A minibinder for a loop surface of IAA acetyltransferase

A protein surface made largely of loops poses a mixed chemical problem. A binder must cover exposed nonpolar groups while giving nearby backbone atoms and charged side chains either a partner or access to water. This site on IAA acetyltransferase, from Hyphomicrobiales, is of that kind, with leucine and proline lying among aspartate and arginine. All structures and binding outcomes described here are computed predictions, and none has been measured.

Target sequence: MNETDITIAVEDAKQADVAALMAEADAYLRTLYPAQGSFPVDVTALSAPGVVFLAGRRDGSLLGSVALRPIAAAHAEVKRLFVHEAARGCGLGRRLLGTLESEARARGVDRISLEVGIRQPQAIQLYRSVGYRDCGPFGTYRLDPLSLFMTKRFTP

Starting binder, 68 residues: MNEIVEKYVKGLKLMLEDPDVDPKEVIRNVIEQMIEEGFTKEELDLVRERLKNHEYFEDYDKIFKELV

In silico complex, binder last:
């Protein structure tokens, strides 16, 4: 798949194909963390005020998404970064994250944080490769042995 | 080797590096969380031992003795 034909844009998350992609993401997570139980799909949270939802599409087909959720005035969280199986290996995840960081900086965010499961080494490697570093839980998160928390600061 | 306790030690140290947190509140919440999750006094004491040279050891030790 040629990633140069994929466009990334801000969209409303309340779409049928977004719900289907989030269900695929939840199904994948269930294979990694079977003891965690159900991961219900809820695109309403991704449409909440202040949330920026990014979609990557080729010829109208949704291939990946990510959301930026505000935590505080200058601090936001990466949520629901996921790339469809058919588009993996072509750098879309890195492009989504880069676009998300540009959107965050345009909105005055100077710190982005995230939670990622320890059984997702490719996601962890991606975050580290673009400058995210380990941190403690932020916001309402608690310590969790299955989770890694990471953060990145931007200088003005 | 108690790998889970080590993750809590690492996580607690990372939380305490944030200059905007109240270290006593962080320590109390982590100890209370670990008690709720079924960690033993011995496991919480291992966390205490791993903090013996840490800036906030006295705070951990005091709260540990209060709650554990």
């Amino acid at each position: 798949m040629n990633e140069t034909d994929i466009t990334i844009a801000v969209e409303d998350a309340k779409q049928a194909d977004v719900a289907a992609l989030m269900a695929e993401a939840d199904a994948y997570l269930r294979t990694l963390y079977p003891a965690q139980g159900s991961f219900p799909v809820d695109v309403t949270a991704l449409s909440a005020p202040g949330v920026v939802f990014l979609a990557g599409r080729r010829d109208g087909s949704l291939l990946g998404s990510v959301a930026l959720r505000p935590i505080a005035a200058a601090h936001a969280e990466v949520k629901r970064l996921f790339v469809h199986e058919a588009a993996r290996g072509c750098g879309l995840g890195r492009r989504l994250l880069g676009t998300l960081e540009s959107e965050a900086r345009a909105r005055g965010v100077d710190r982005i944080s995230l939670e990622v499961g320890i059984r997702q080494p490719q996601a962890i490697q991606l975050y580290r490769s673009v400058g995210y570093r380990d941190c403690g839980p932020f916001g309402t998160y608690r310590l969790d042995p299955l989770s890694l928390f990471m953060t990145k600061r931007f200088t003005p | 080797m108690n790998e889970i306790v080590e993750k809590y030690v690492k996580g607690l140290k990372l939380m305490l590096e944030d200059p905007d947190v109240d270290p006593k509140e962080v320590i109390r919440n982590v100890i209370e969380q670990m008690i709720e999750e079924g960690f033993t006094k011995e496991e919480l004491d291992l966390v205490r031992e791993r903090l013996k040279n840490h800036e906030y050891f006295e705070d951990y030790d005091k709260i540990f003795k209060e709650l554990v």

In the starting model, the binder's first helix lays Ile4, Lys7 and Tyr8 against target Pro145, while Lys10, Leu14 and Met15 meet the target stretch from Asp134 to Pro137. The second helix brings Val30, Gln33 and Glu36 to the target's Arg142 and Leu143.

1. Lysine in place of Glu25 scores about level with the starting design and is not kept. Neither side chain makes lasting contact with the target from this second-helix position, which probably explains why reversing the charge matters so little.

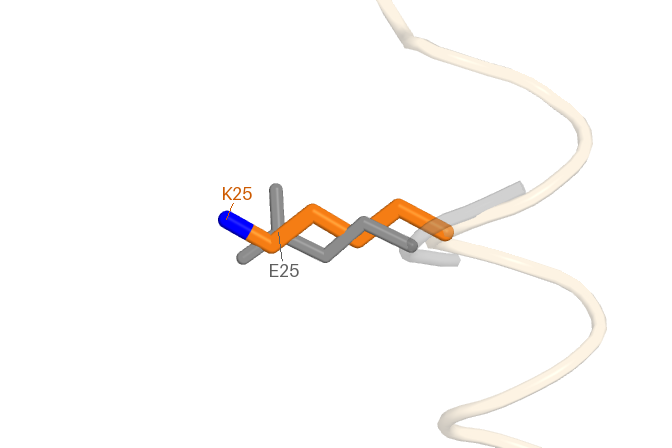
Lysine in place of Glu25, with the old side chain gray and the new one orange; target residues, blue in the close-ups, are too distant to appear here. These views use one predicted model apiece and draw its polar contacts as dashes; some don't hold up in repeat predictions, and the text doesn't count them.

2. With arginine in place of Lys10, the candidate again scores on a par with the start. Both residues reach from the first helix to form a salt bridge with target Asp134, so either positive group appears adequate. Lysine stays.

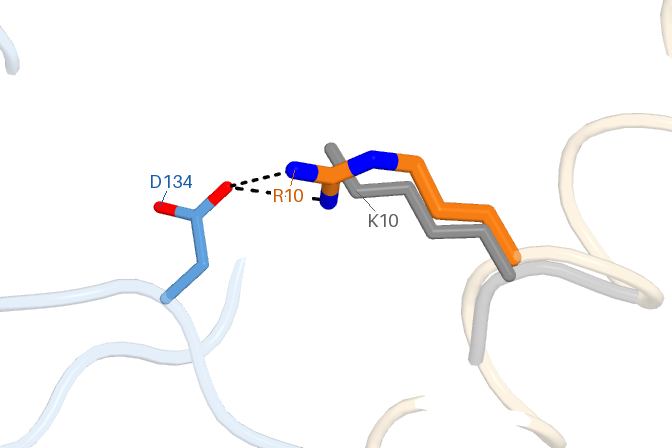
Arginine in place of Lys10, with target Asp134.

3. Valine in place of Asp18 scores far below the starting design. The aspartate sits in a binder loop and only grazes target Arg111, yet the variant has no reliably predicted bound arrangement. So light a contact hardly explains the loss, although the negative charge may matter near the arginine, or valine may distort the loop.

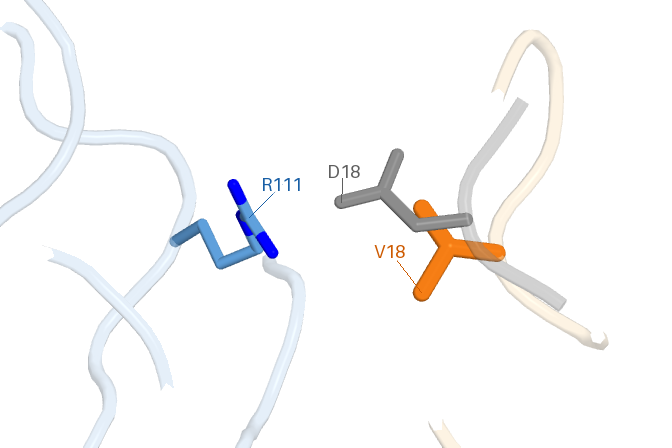
Valine in place of Asp18, with target Arg111.

4. The candidate with glutamate in place of Val30 also falls far below the start. Valine, on the second helix, rests against target Leu143, whereas the edited binder cannot be placed with confidence. A likely reason is the cost of stripping water from a carboxylate beside a nonpolar side chain.

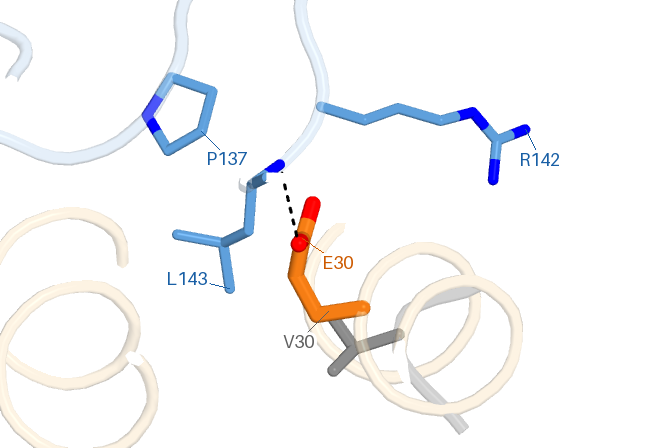
Glutamate in place of Val30, with target Pro137, Arg142 and Leu143.

5. Arginine in place of Lys7, leucine in place of Met15 and serine in place of Val30 together score below the start. Originally, Lys7 lies against target Pro145 and hydrogen-bonds to its backbone, Met15 covers target Gly136, Pro137 and Leu143, and Val30 meets that same leucine. The variant's binding geometry is uncertain. Shorter side chains at 15 and 30 may cover the loop less well, but no single edit can be blamed.

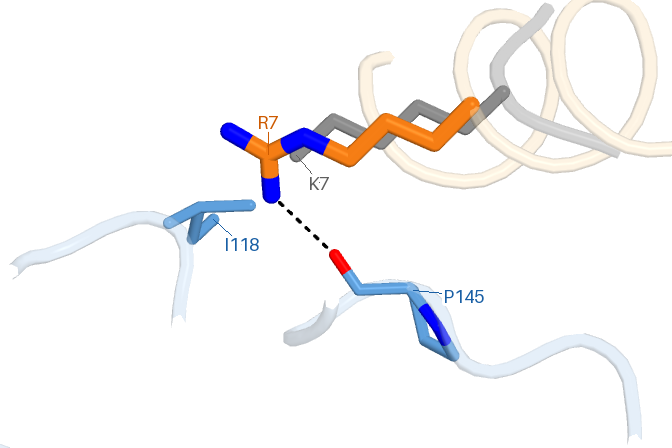
Arginine in place of Lys7, with target Ile118 and Pro145.

6. Alanine in place of Tyr8 puts the candidate far below the starting design. The tyrosine spans target Leu143 and Pro145 from the first helix, and without it no convincing complex emerges. A methyl group presumably cannot fill the space the ring occupies.

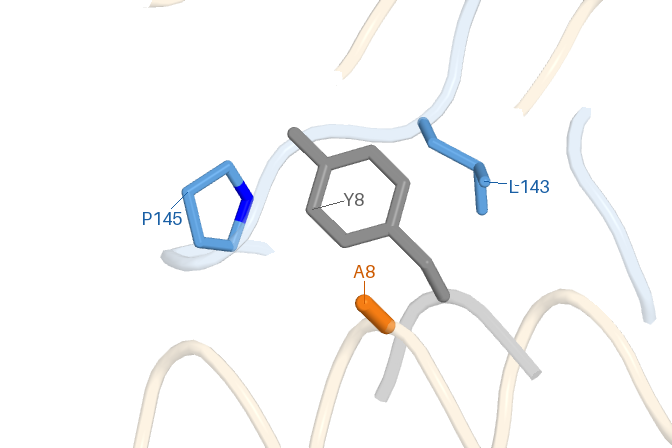
Alanine in place of Tyr8, with target Leu143 and Pro145.

7. Lysine in place of Leu12 likewise scores far below the start. This first-helix leucine only brushes target Leu143, but its replacement leaves the binder's placement unresolved. The charge may disturb packing between the binder's own helices, since the direct contact seems too slight to account for the drop.

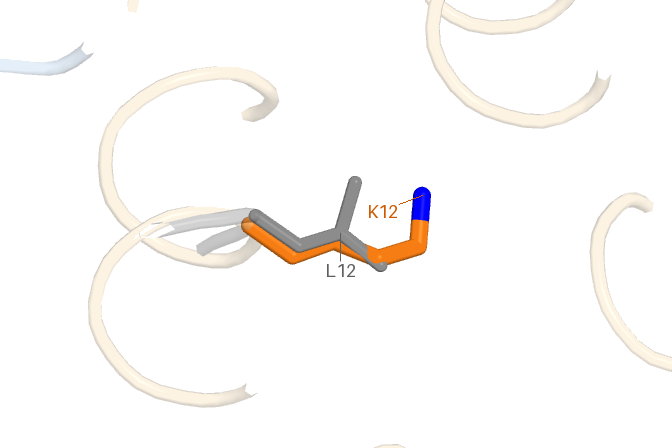
Lysine in place of Leu12, overlaid on the earlier design's pose, with no target residue near enough to draw.

8. With glutamate in place of Gln33, the binder scores far below the start. The second-helix glutamine lies along target Arg142 and hydrogen-bonds to the backbone of Leu143, while the variant has no dependable pose. Glutamate has nearly the same shape but is charged and lacks the amide's hydrogen-bond donor, a change that the neighboring arginine apparently cannot offset.

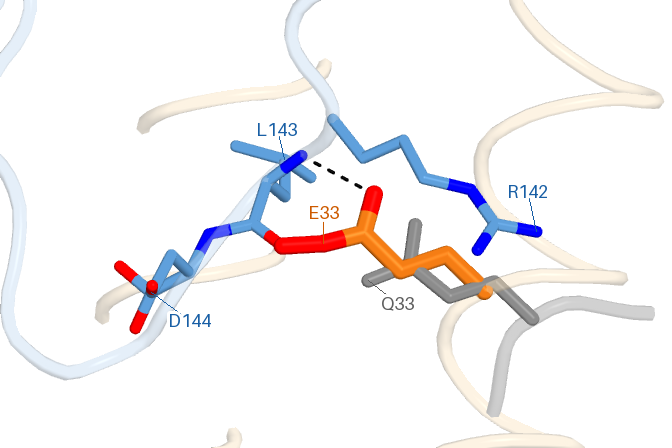
Glutamate in place of Gln33, with target Arg142, Leu143 and Asp144.

9. A candidate combining phenylalanine in place of Leu14, glycine in place of Gln33 and proline in place of Glu36 scores far below the start. Before the edits, Leu14 covers target Asp134 and Cys135, Gln33 holds its backbone hydrogen bond, and Glu36 forms a salt bridge with target Arg142. Afterward, no contacts can be assigned reliably. Glycine and proline remove polar groups and tend to destabilize helices, but their effects cannot be separated from that of the phenylalanine.

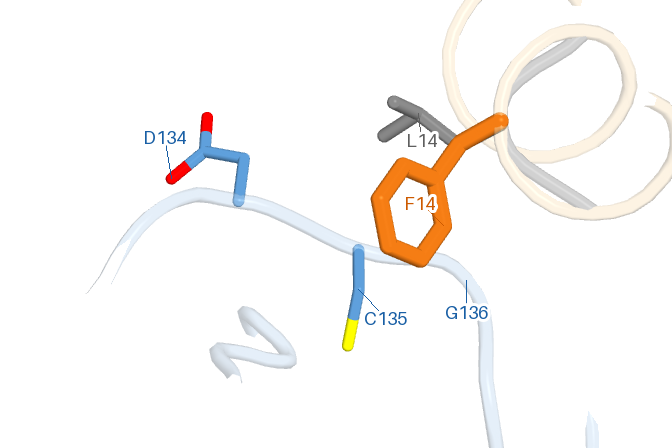
Phenylalanine in place of Leu14, overlaid on the earlier design's pose, with target Asp134, Cys135 and Gly136.

10. Tyrosine in place of Gly11, phenylalanine in place of Val30 and tyrosine in place of Gln33 jointly score far below the start. Gly11, on the first helix, lightly touches target Gly136 and Leu143, and the other original residues also meet Leu143. The variant yields no trustworthy complex, perhaps because the added rings crowd this leucine or because the glutamine's hydrogen bond is gone.

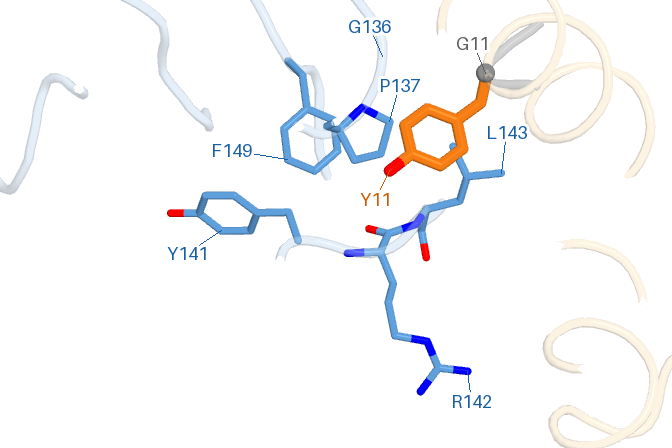
Tyrosine in place of Gly11, overlaid on the earlier design's pose, with target residues including Gly136, Pro137 and Leu143.

11. On its own, tryptophan in place of Gly11 scores far below the starting design, which is still the best design so far. Glycine's light contact with target Gly136 and Leu143 gives way to an uncertain pose. This suggests that the helix passes too close to the target here to admit a large ring.

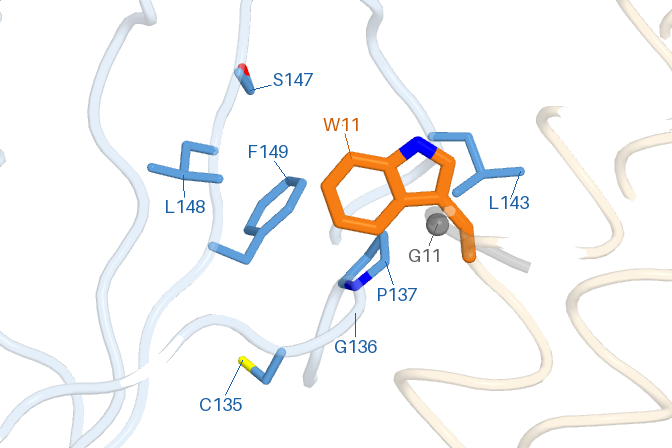
Tryptophan in place of Gly11, with target residues including Gly136, Leu143 and Phe149.

12. Phenylalanine in place of Met34 scores far above the start and is carried forward. The methionine, on the second helix, has no persistent target contact, and the phenylalanine just reaches target Leu143. Elsewhere, binder Tyr8 gains contact with target Asp144, while binder Met15 loses its contact with Leu143. These small shifts do not readily explain so large a gain. The rigid ring may firm up the binder's core behind the interface.

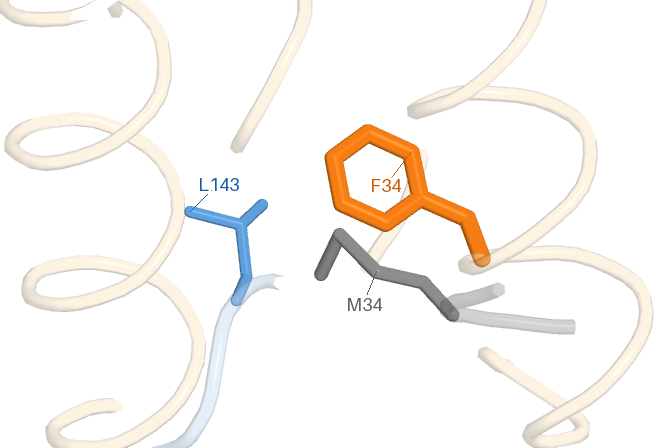
Phenylalanine in place of Met34, with target Leu143.

13. Arginine in place of Lys7, tryptophan in place of Met15 and serine in place of Val30 score above the best design so far, and all are kept. Arginine rests on target Pro145 as lysine does. Tryptophan retains methionine's contacts with target Gly136 and Pro137, reaches Leu143 and adds a hydrogen bond to the Pro137 backbone. Serine touches Leu143 more lightly than valine, while binder Leu12 and Phe34 now settle against it and Tyr8 leaves target Asp144. The indole, offering both a broad face and a donor, is a plausible source of the gain. However, candidate 5, which shares the arginine and serine, differs at both 15 and 34, so the comparison does not isolate tryptophan.

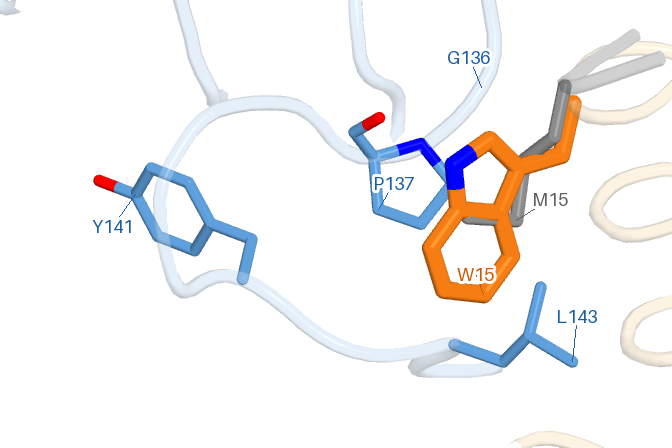
Tryptophan in place of Met15, with target Gly136, Pro137, Tyr141 and Leu143.

14. The combination of leucine in place of Tyr8, isoleucine in place of Leu12 and tyrosine in place of Gln33 scores far below candidate 13, now the best design so far. Each original residue contacts target Leu143, with Tyr8 also on Pro145 and Gln33 on Arg142. The variant has no well-defined position on the target. Altered packing and loss of the amide could both contribute.

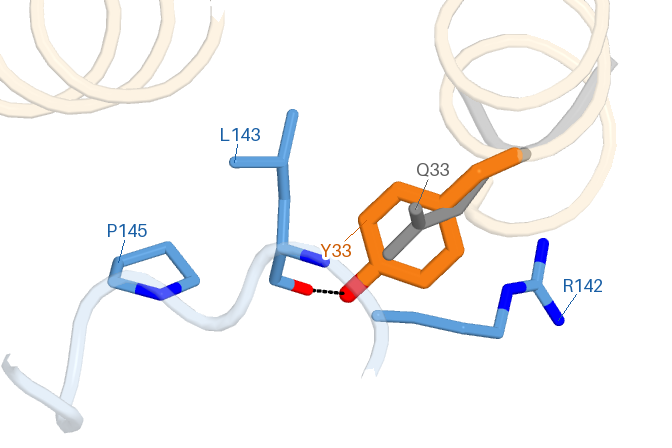
Tyrosine in place of Gln33, with target Arg142, Leu143 and Pro145.

15. Histidine in place of Tyr8 scores far below the best design so far. Like tyrosine, it lies against target Leu143 and Pro145, although binder Leu14 loses contact with target Asp134. The contacts explain little of the drop. Taken with the alanine result, it suggests that this position needs more nonpolar surface than a small, polar ring supplies.

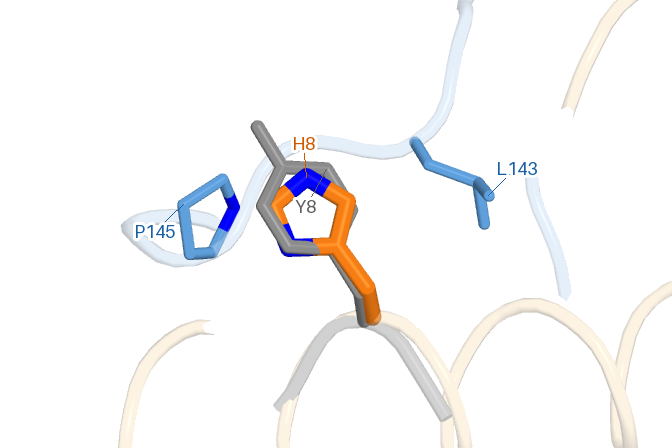
Histidine in place of Tyr8, with target Leu143 and Pro145.

16. With phenylalanine in place of Arg7, the candidate lands far below the best design so far. The ring keeps the contact with target Pro145 and adds Asp144, but binder Ile4 parts from Pro145 and binder Leu12 from target Leu143. Accommodating the ring may shift the first helix at the expense of packing elsewhere.

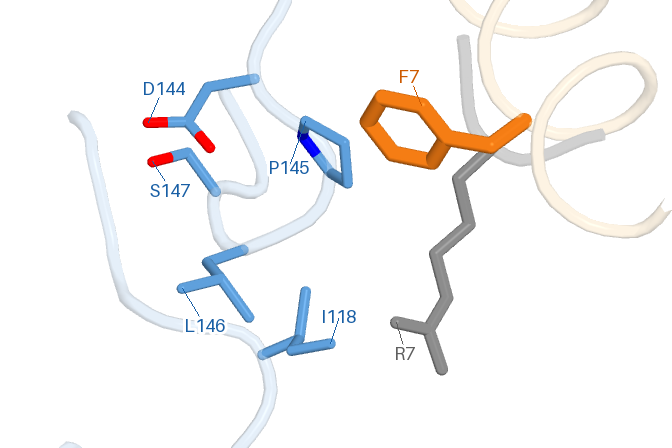
Phenylalanine in place of Arg7, with target residues including Ile118, Asp144 and Pro145.

The best design overall is candidate 13, which carries Arg7, Trp15, Ser30 and Phe34. It scores far above the start, and its interface is predicted with confidence.

Final sequence: MNEIVERYVKGLKLWLEDPDVDPKEVIRNSIEQFIEEGFTKEELDLVRERLKNHEYFEDYDKIFKELV

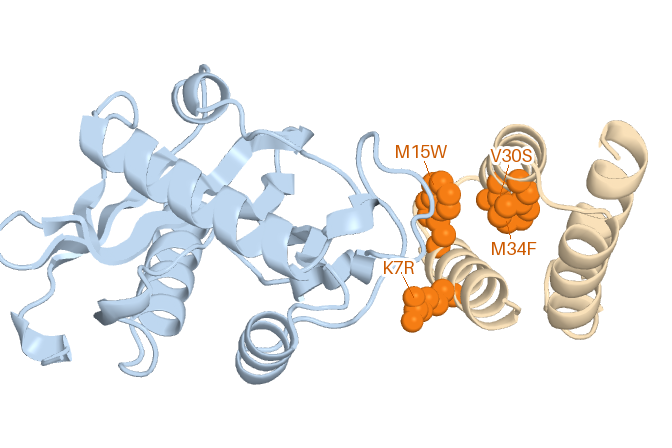
The final complex, with the target pale blue, the binder pale orange and the side chains that differ from the start as orange spheres.

The predictions favor a binder that surrounds target Leu143 and Pro145 with fitted, largely nonpolar surfaces. Tyr8 spans both, Leu12 and Phe34 meet the leucine, and Ile4 and a long basic side chain at 7 meet the proline. Phe34 is the only edit shown to help on its own. Leu14 and Trp15 cover the target from Asp134 to Pro137, and the side chains favored at 15 and 33, tryptophan and glutamine, combine packing with hydrogen bonds to the target backbone. Around this center, acidic binder residues Asp18, Asp20 and Glu36 form modelled salt bridges with target Arg111, Arg153 and Arg142, respectively.

The predictions also favor keeping glycine at 11 and a small, uncharged residue at 30. They argue against bulk at 11, positive charge at 12, negative charge at 30 or 33, a smaller side chain at 8, phenylalanine at 7 and valine at 18.